# Side-chain changes in a minibinder against oxidized purine nucleoside triphosphate hydrolase

The target is an oxidized purine nucleoside triphosphate hydrolase from the Terrabacteria group, and its partner is an 86-residue minibinder.

Target sequence: MKIMDVTNVLFIKNNKVLLGYKKRGFGKRKYNGFGGKLKIGETIEMAAVREAREEAGLIMKKYYKAGEIDFAESYPLRMHLYVCTEWDGEIIESDEMMPTWFKFDEVPLDEMWDDDRYWFHLAVGGQKFRASFVFENDDDISGTSTNNVVSYSIKLVDTLD

Starting binder sequence: DDEELILKVPIPTDKDFLGNLLIIYKNKDGSYTLELSILKPDIVHHHKIIAKGDLAKGILELAKRFKKHHGVDVTEGAKEIAKAVS

The site centres on the target strand from V150 to L156, together with V134 and the loop residues E73, E136, N148 and V149. Binder residues 42 to 48, mostly in strand 4, pair with this strand through backbone hydrogen bonds, while H69 and H70 reach the site from binder helix 1.

All structures and effects on binding are computational predictions, not measurements. Each candidate is made from, and compared with, the best design so far, called the baseline.

## H46D

H46D is predicted to reduce binding greatly. Binder H46 rests against target Y152 and makes backbone hydrogen bonds with S151 and Y152, whereas the aspartate candidate cannot be placed reliably. A short, charged side chain probably substitutes poorly for a ring on this aromatic surface. The starting design remains the baseline.

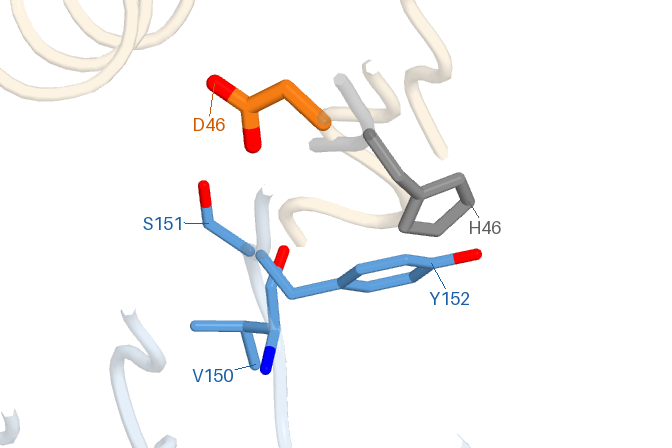
H46D beside target V150, S151 and Y152, with the old side chain in gray, the new one in orange and target residues in blue. The close-ups each come from a single predicted structure, whose polar contacts are dashed; the description keeps to bonds found in a majority of the models.

## K48W

By the model's reckoning, K48W is a weaker binder than the baseline. Binder K48 pairs with target V150 through its backbone, and with tryptophan no dependable arrangement emerges. That backbone contact does not explain the loss, although the bulky ring may be hard to accommodate. Lysine stays.

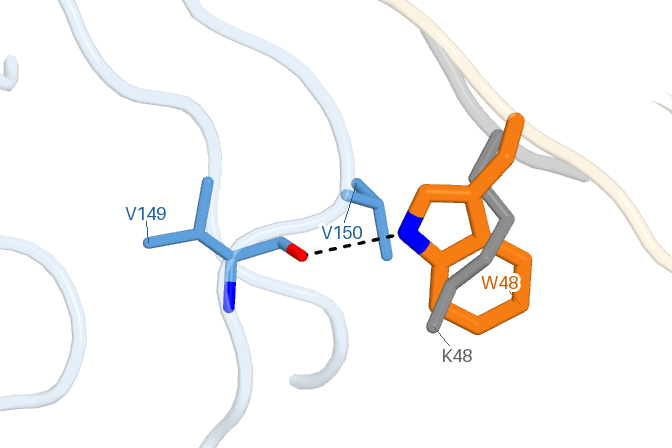
K48W beside target V149 and V150.

## D42N, H45F and K48R

Scoring D42N, H45F and K48R together suggests better binding. In the binder's loop, N42 keeps the backbone bond with target L156 but no longer touches K155. F45 lies against target S153 where histidine made a hydrogen bond, and binder H70 also loses its bond to that serine. R48 retains the pairing with target V150 and adds a hydrogen bond to the V149 backbone, a role suited to arginine's several donors. No single change can be credited, and all three enter the baseline.

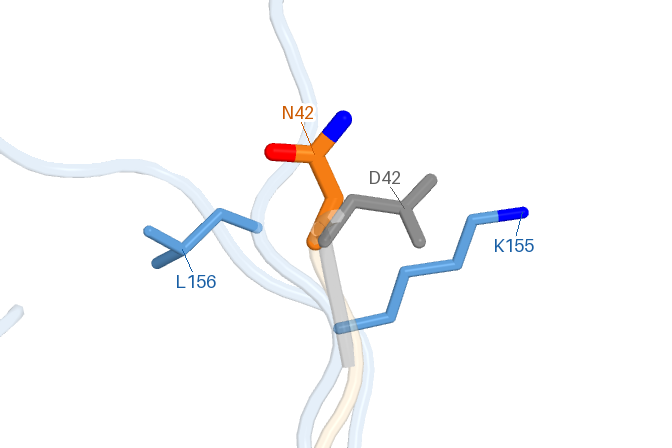
D42N beside target K155 and L156.

## V44E, R48H and H70Q

The computed verdict on V44E, R48H and H70Q is much worse binding. In the baseline, V44 sits against target I154, R48 bonds to the V149 backbone, and H70 engages S151 and Y152. The candidate yields no credible complex. Charge beside the nonpolar I154 is one possible cause, but the effects cannot be separated, and none of the changes is kept.

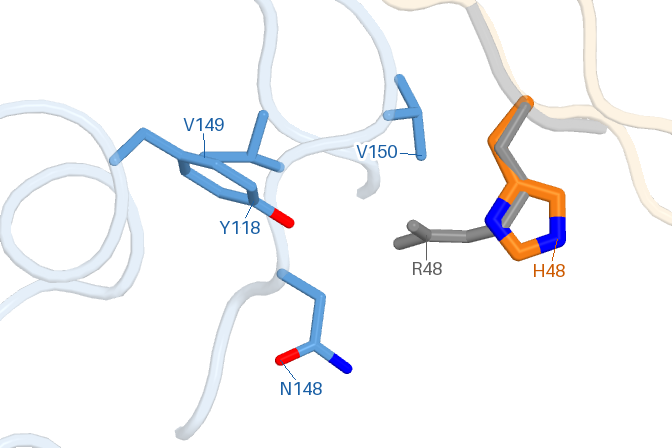
R48H, overlaid on the earlier design's pose, with target Y118, N148, V149 and V150.

## H70L

As a result of H70L, predicted affinity decreases. Leucine preserves the helix's contact with target Y152 but cannot make histidine's hydrogen bond to S151. Binder H47 gains packing and a hydrogen bond with target V150, apparently too little to compensate. The baseline keeps H70.

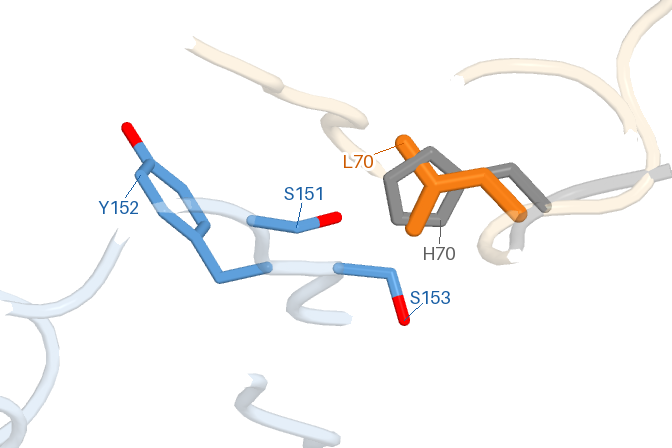
H70L beside target S151, Y152 and S153.

## V44N, F45Y and H69N

The modelled effect of V44N, F45Y and H69N is to reduce binding sharply. Beforehand, binder V44 touches target I154, F45 touches S153, and H69 lies against V134 and E73, hydrogen bonding to the latter. Afterwards the binder's position is uncertain. The two asparagines may offer too little nonpolar surface, though neither is tested alone. The baseline stands.

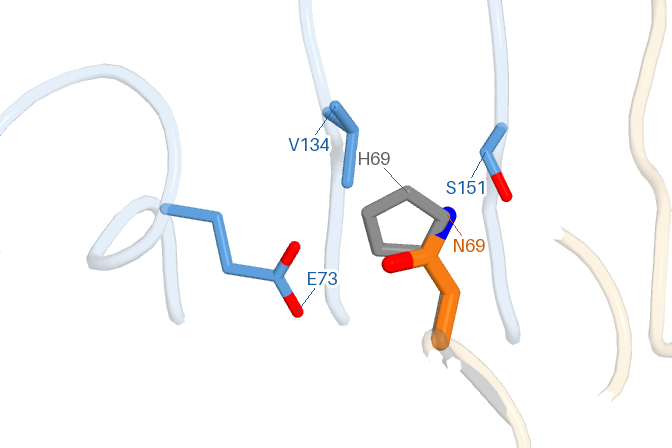
H69N, overlaid on the earlier design's pose, with target E73, V134 and S151.

## H70V

The model rates H70V a far weaker binder than the baseline. Histidine's bond to target S151 and packing against Y152 give way to an unresolved interface. Valine lacks a polar group, as leucine does, and its branching next to the backbone may also suit the helix poorly. The change is dropped.

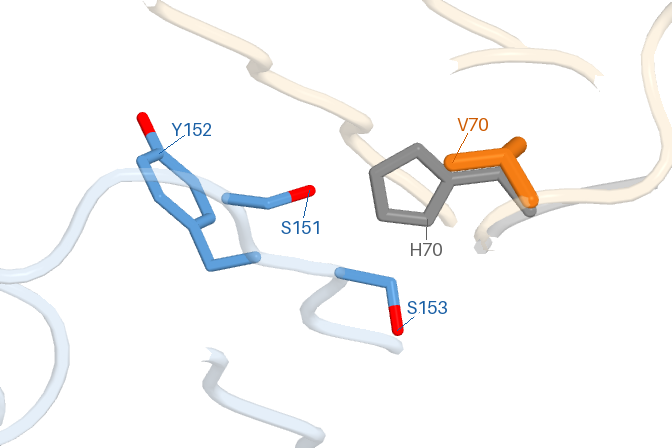
H70V, overlaid on the earlier design's pose, with target S151, Y152 and S153.

## H70I

Scoring H70I suggests much poorer binding. Isoleucine cannot supply the bond to target S151 either, and no reliable complex results. Because it matches leucine in size yet fares like valine, branching near the backbone plausibly adds to the cost of the missing bond. Binder H70 is retained.

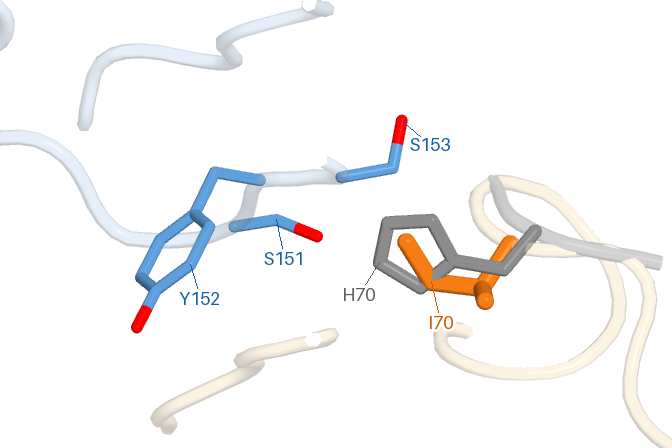
H70I, overlaid on the earlier design's pose, with target S151, Y152 and S153.

## H46Y

For H46Y, the predicted verdict is improved binding. Tyrosine preserves the backbone bonds with target S151 and Y152, still lies against Y152, and now also reaches V150. The larger ring probably helps by covering more nonpolar surface without disturbing the strand pairing. Y46 joins the baseline.

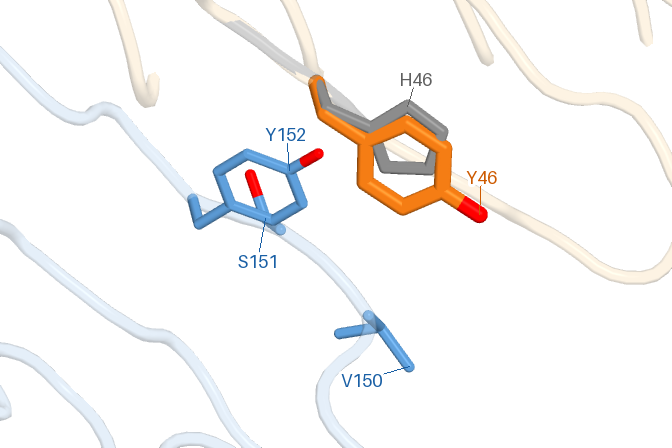
H46Y beside target V150, S151 and Y152.

## Y46Q

With Y46Q, computed affinity falls steeply. Glutamine keeps both backbone bonds and still touches target Y152, but loses V150. Histidine also lacks that contact, so part of the cost may lie in trading a flat ring for a flexible polar chain. Tyrosine stays.

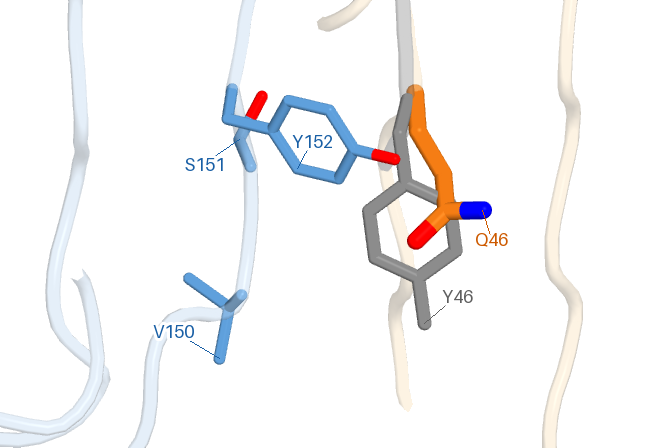
Y46Q beside target V150, S151 and Y152.

## N42D, I43Y and Y46I

Together, N42D, I43Y and Y46I are expected to reduce binding greatly. Baseline N42 pairs with target L156, I43 touches K155, and Y46 covers V150 and Y152, while the candidate has no well-defined placement. Loss of the ring at 46 is a plausible cause, given Y46Q, but the other changes may contribute. None is carried forward.

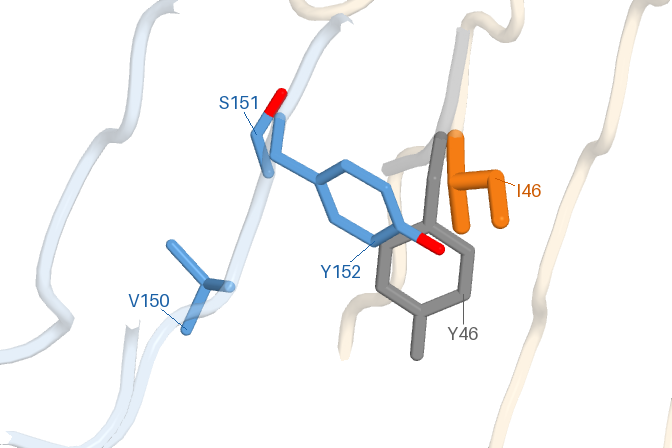
Y46I beside target V150, S151 and Y152.

## I43E

By the model's reckoning, I43E is a stronger binder than the baseline. Glutamate lies against target K155 as isoleucine does, and neighbouring binder V44 gains contact with target Y152. A negative charge near the lysine may be favourable, although no salt bridge is modelled. E43 enters the baseline.

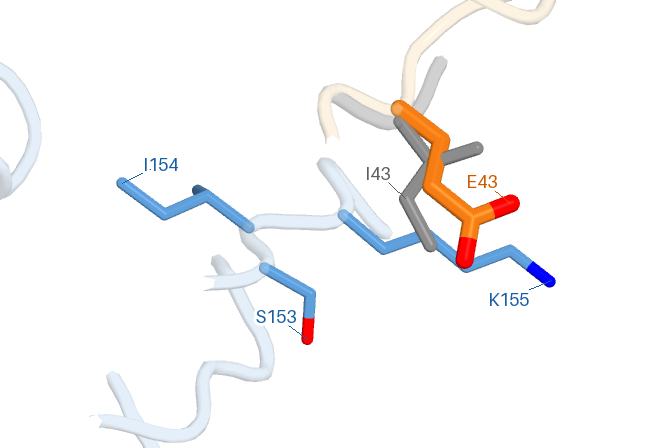
I43E beside target S153, I154 and K155.

## N42M, H47W and R48Y

Scoring N42M, H47W and R48Y points to far poorer binding. Each adds packing: M42 against target L156, W47 against V134, and Y48 against V150. However, the hydrogen bonds from binder H47 to target S151 and from R48 to V149 disappear, and binder Y46 loses touch with V150. The added bulk seems a poor exchange for those interactions, and the baseline is unchanged.

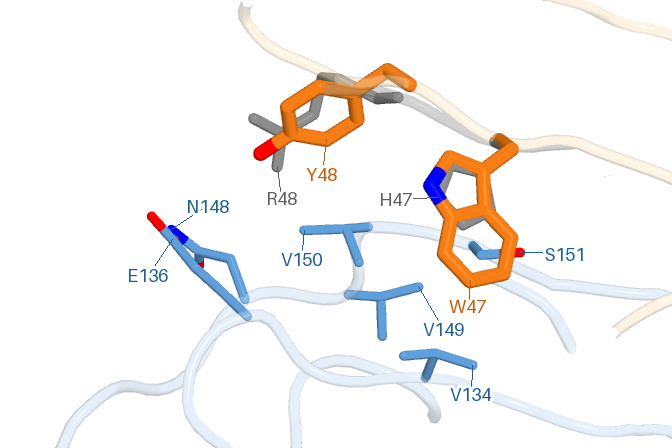
R48Y and H47W among target V134, E136, N148, V149, V150 and S151.

## N42Q, E43D and Y46L

The computed verdict on N42Q, E43D and Y46L is greatly worsened binding. In the baseline these positions meet target L156, K155 and the V150 to Y152 stretch, respectively, but the candidate's contacts cannot be assigned with confidence. Aspartate shortens the acidic side chain and leucine removes the ring, either of which could matter. All three changes are discarded.

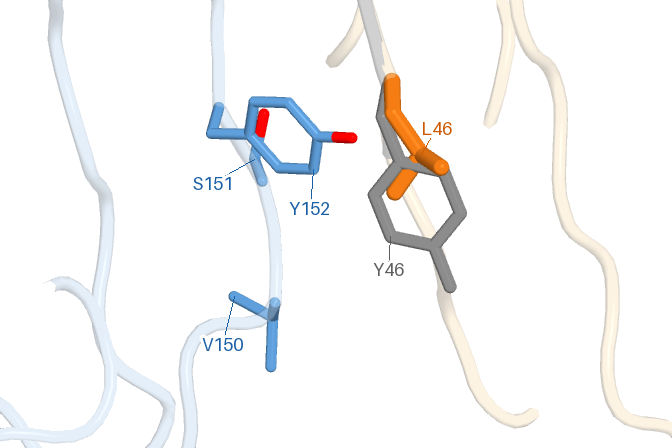
Y46L beside target V150, S151 and Y152.

## E43R, V44R and Y46F

As a result of E43R, V44R and Y46F, predicted affinity drops sharply. Binder R43 brings a positive charge close to target K155. R44 keeps its backbone bond with target I154 and its contact with Y152, but no longer packs against I154. F46 reproduces tyrosine's contacts, so the arginines are the likelier cause, though neither is isolated. The baseline holds.

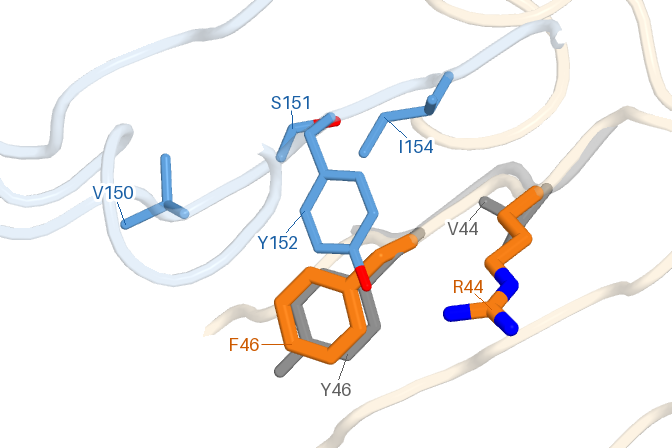
Y46F and V44R beside target V150, S151, Y152 and I154.

## The design with D42N, I43E, H45F, H46Y and K48R

The best design overall carries these five changes and is predicted to bind far better than the starting design, with a confidently modelled interface.

Final binder sequence: DDEELILKVPIPTDKDFLGNLLIIYKNKDGSYTLELSILKPNEVFYHRIIAKGDLAKGILELAKRFKKHHGVDVTEGAKEIAKAVS

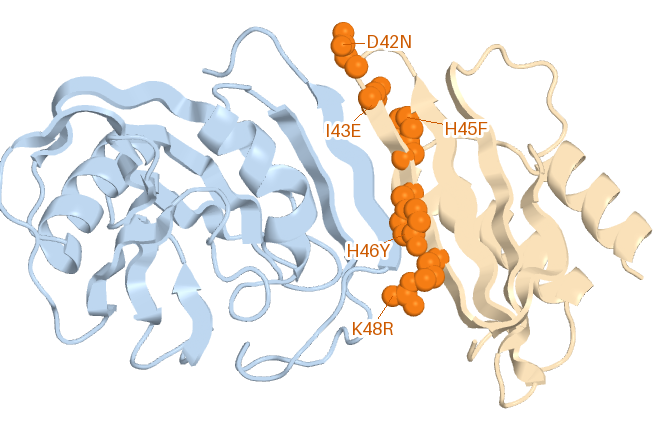
The whole final complex, with the target in pale blue, the binder in pale orange and side chains that differ from the start as orange spheres.

The predictions favour a binder whose backbone at positions 42, 44, 46 and 48 pairs with target L156, I154, Y152 and V150. Single changes give the firmest guidance on side chains: an aromatic ring, here tyrosine, at 46 to cover target V150 and Y152; glutamate at 43 beside K155; and histidine at 70 to bond with S151 while touching Y152.

Combined changes more tentatively support binder V44 against target I154 and Y152, H47 bonding to S151, R48 reaching the V149 backbone, and H69 meeting E73 and V134. N42 and F45 are compatible with this arrangement.

The predictions disfavour aspartate or glutamine at 46, aliphatic residues at 70 and tryptophan at 48. Less certainly, they argue against positive charge at 43, polar or charged residues at 44, and large rings that sacrifice the hydrogen bonds at 47 and 48.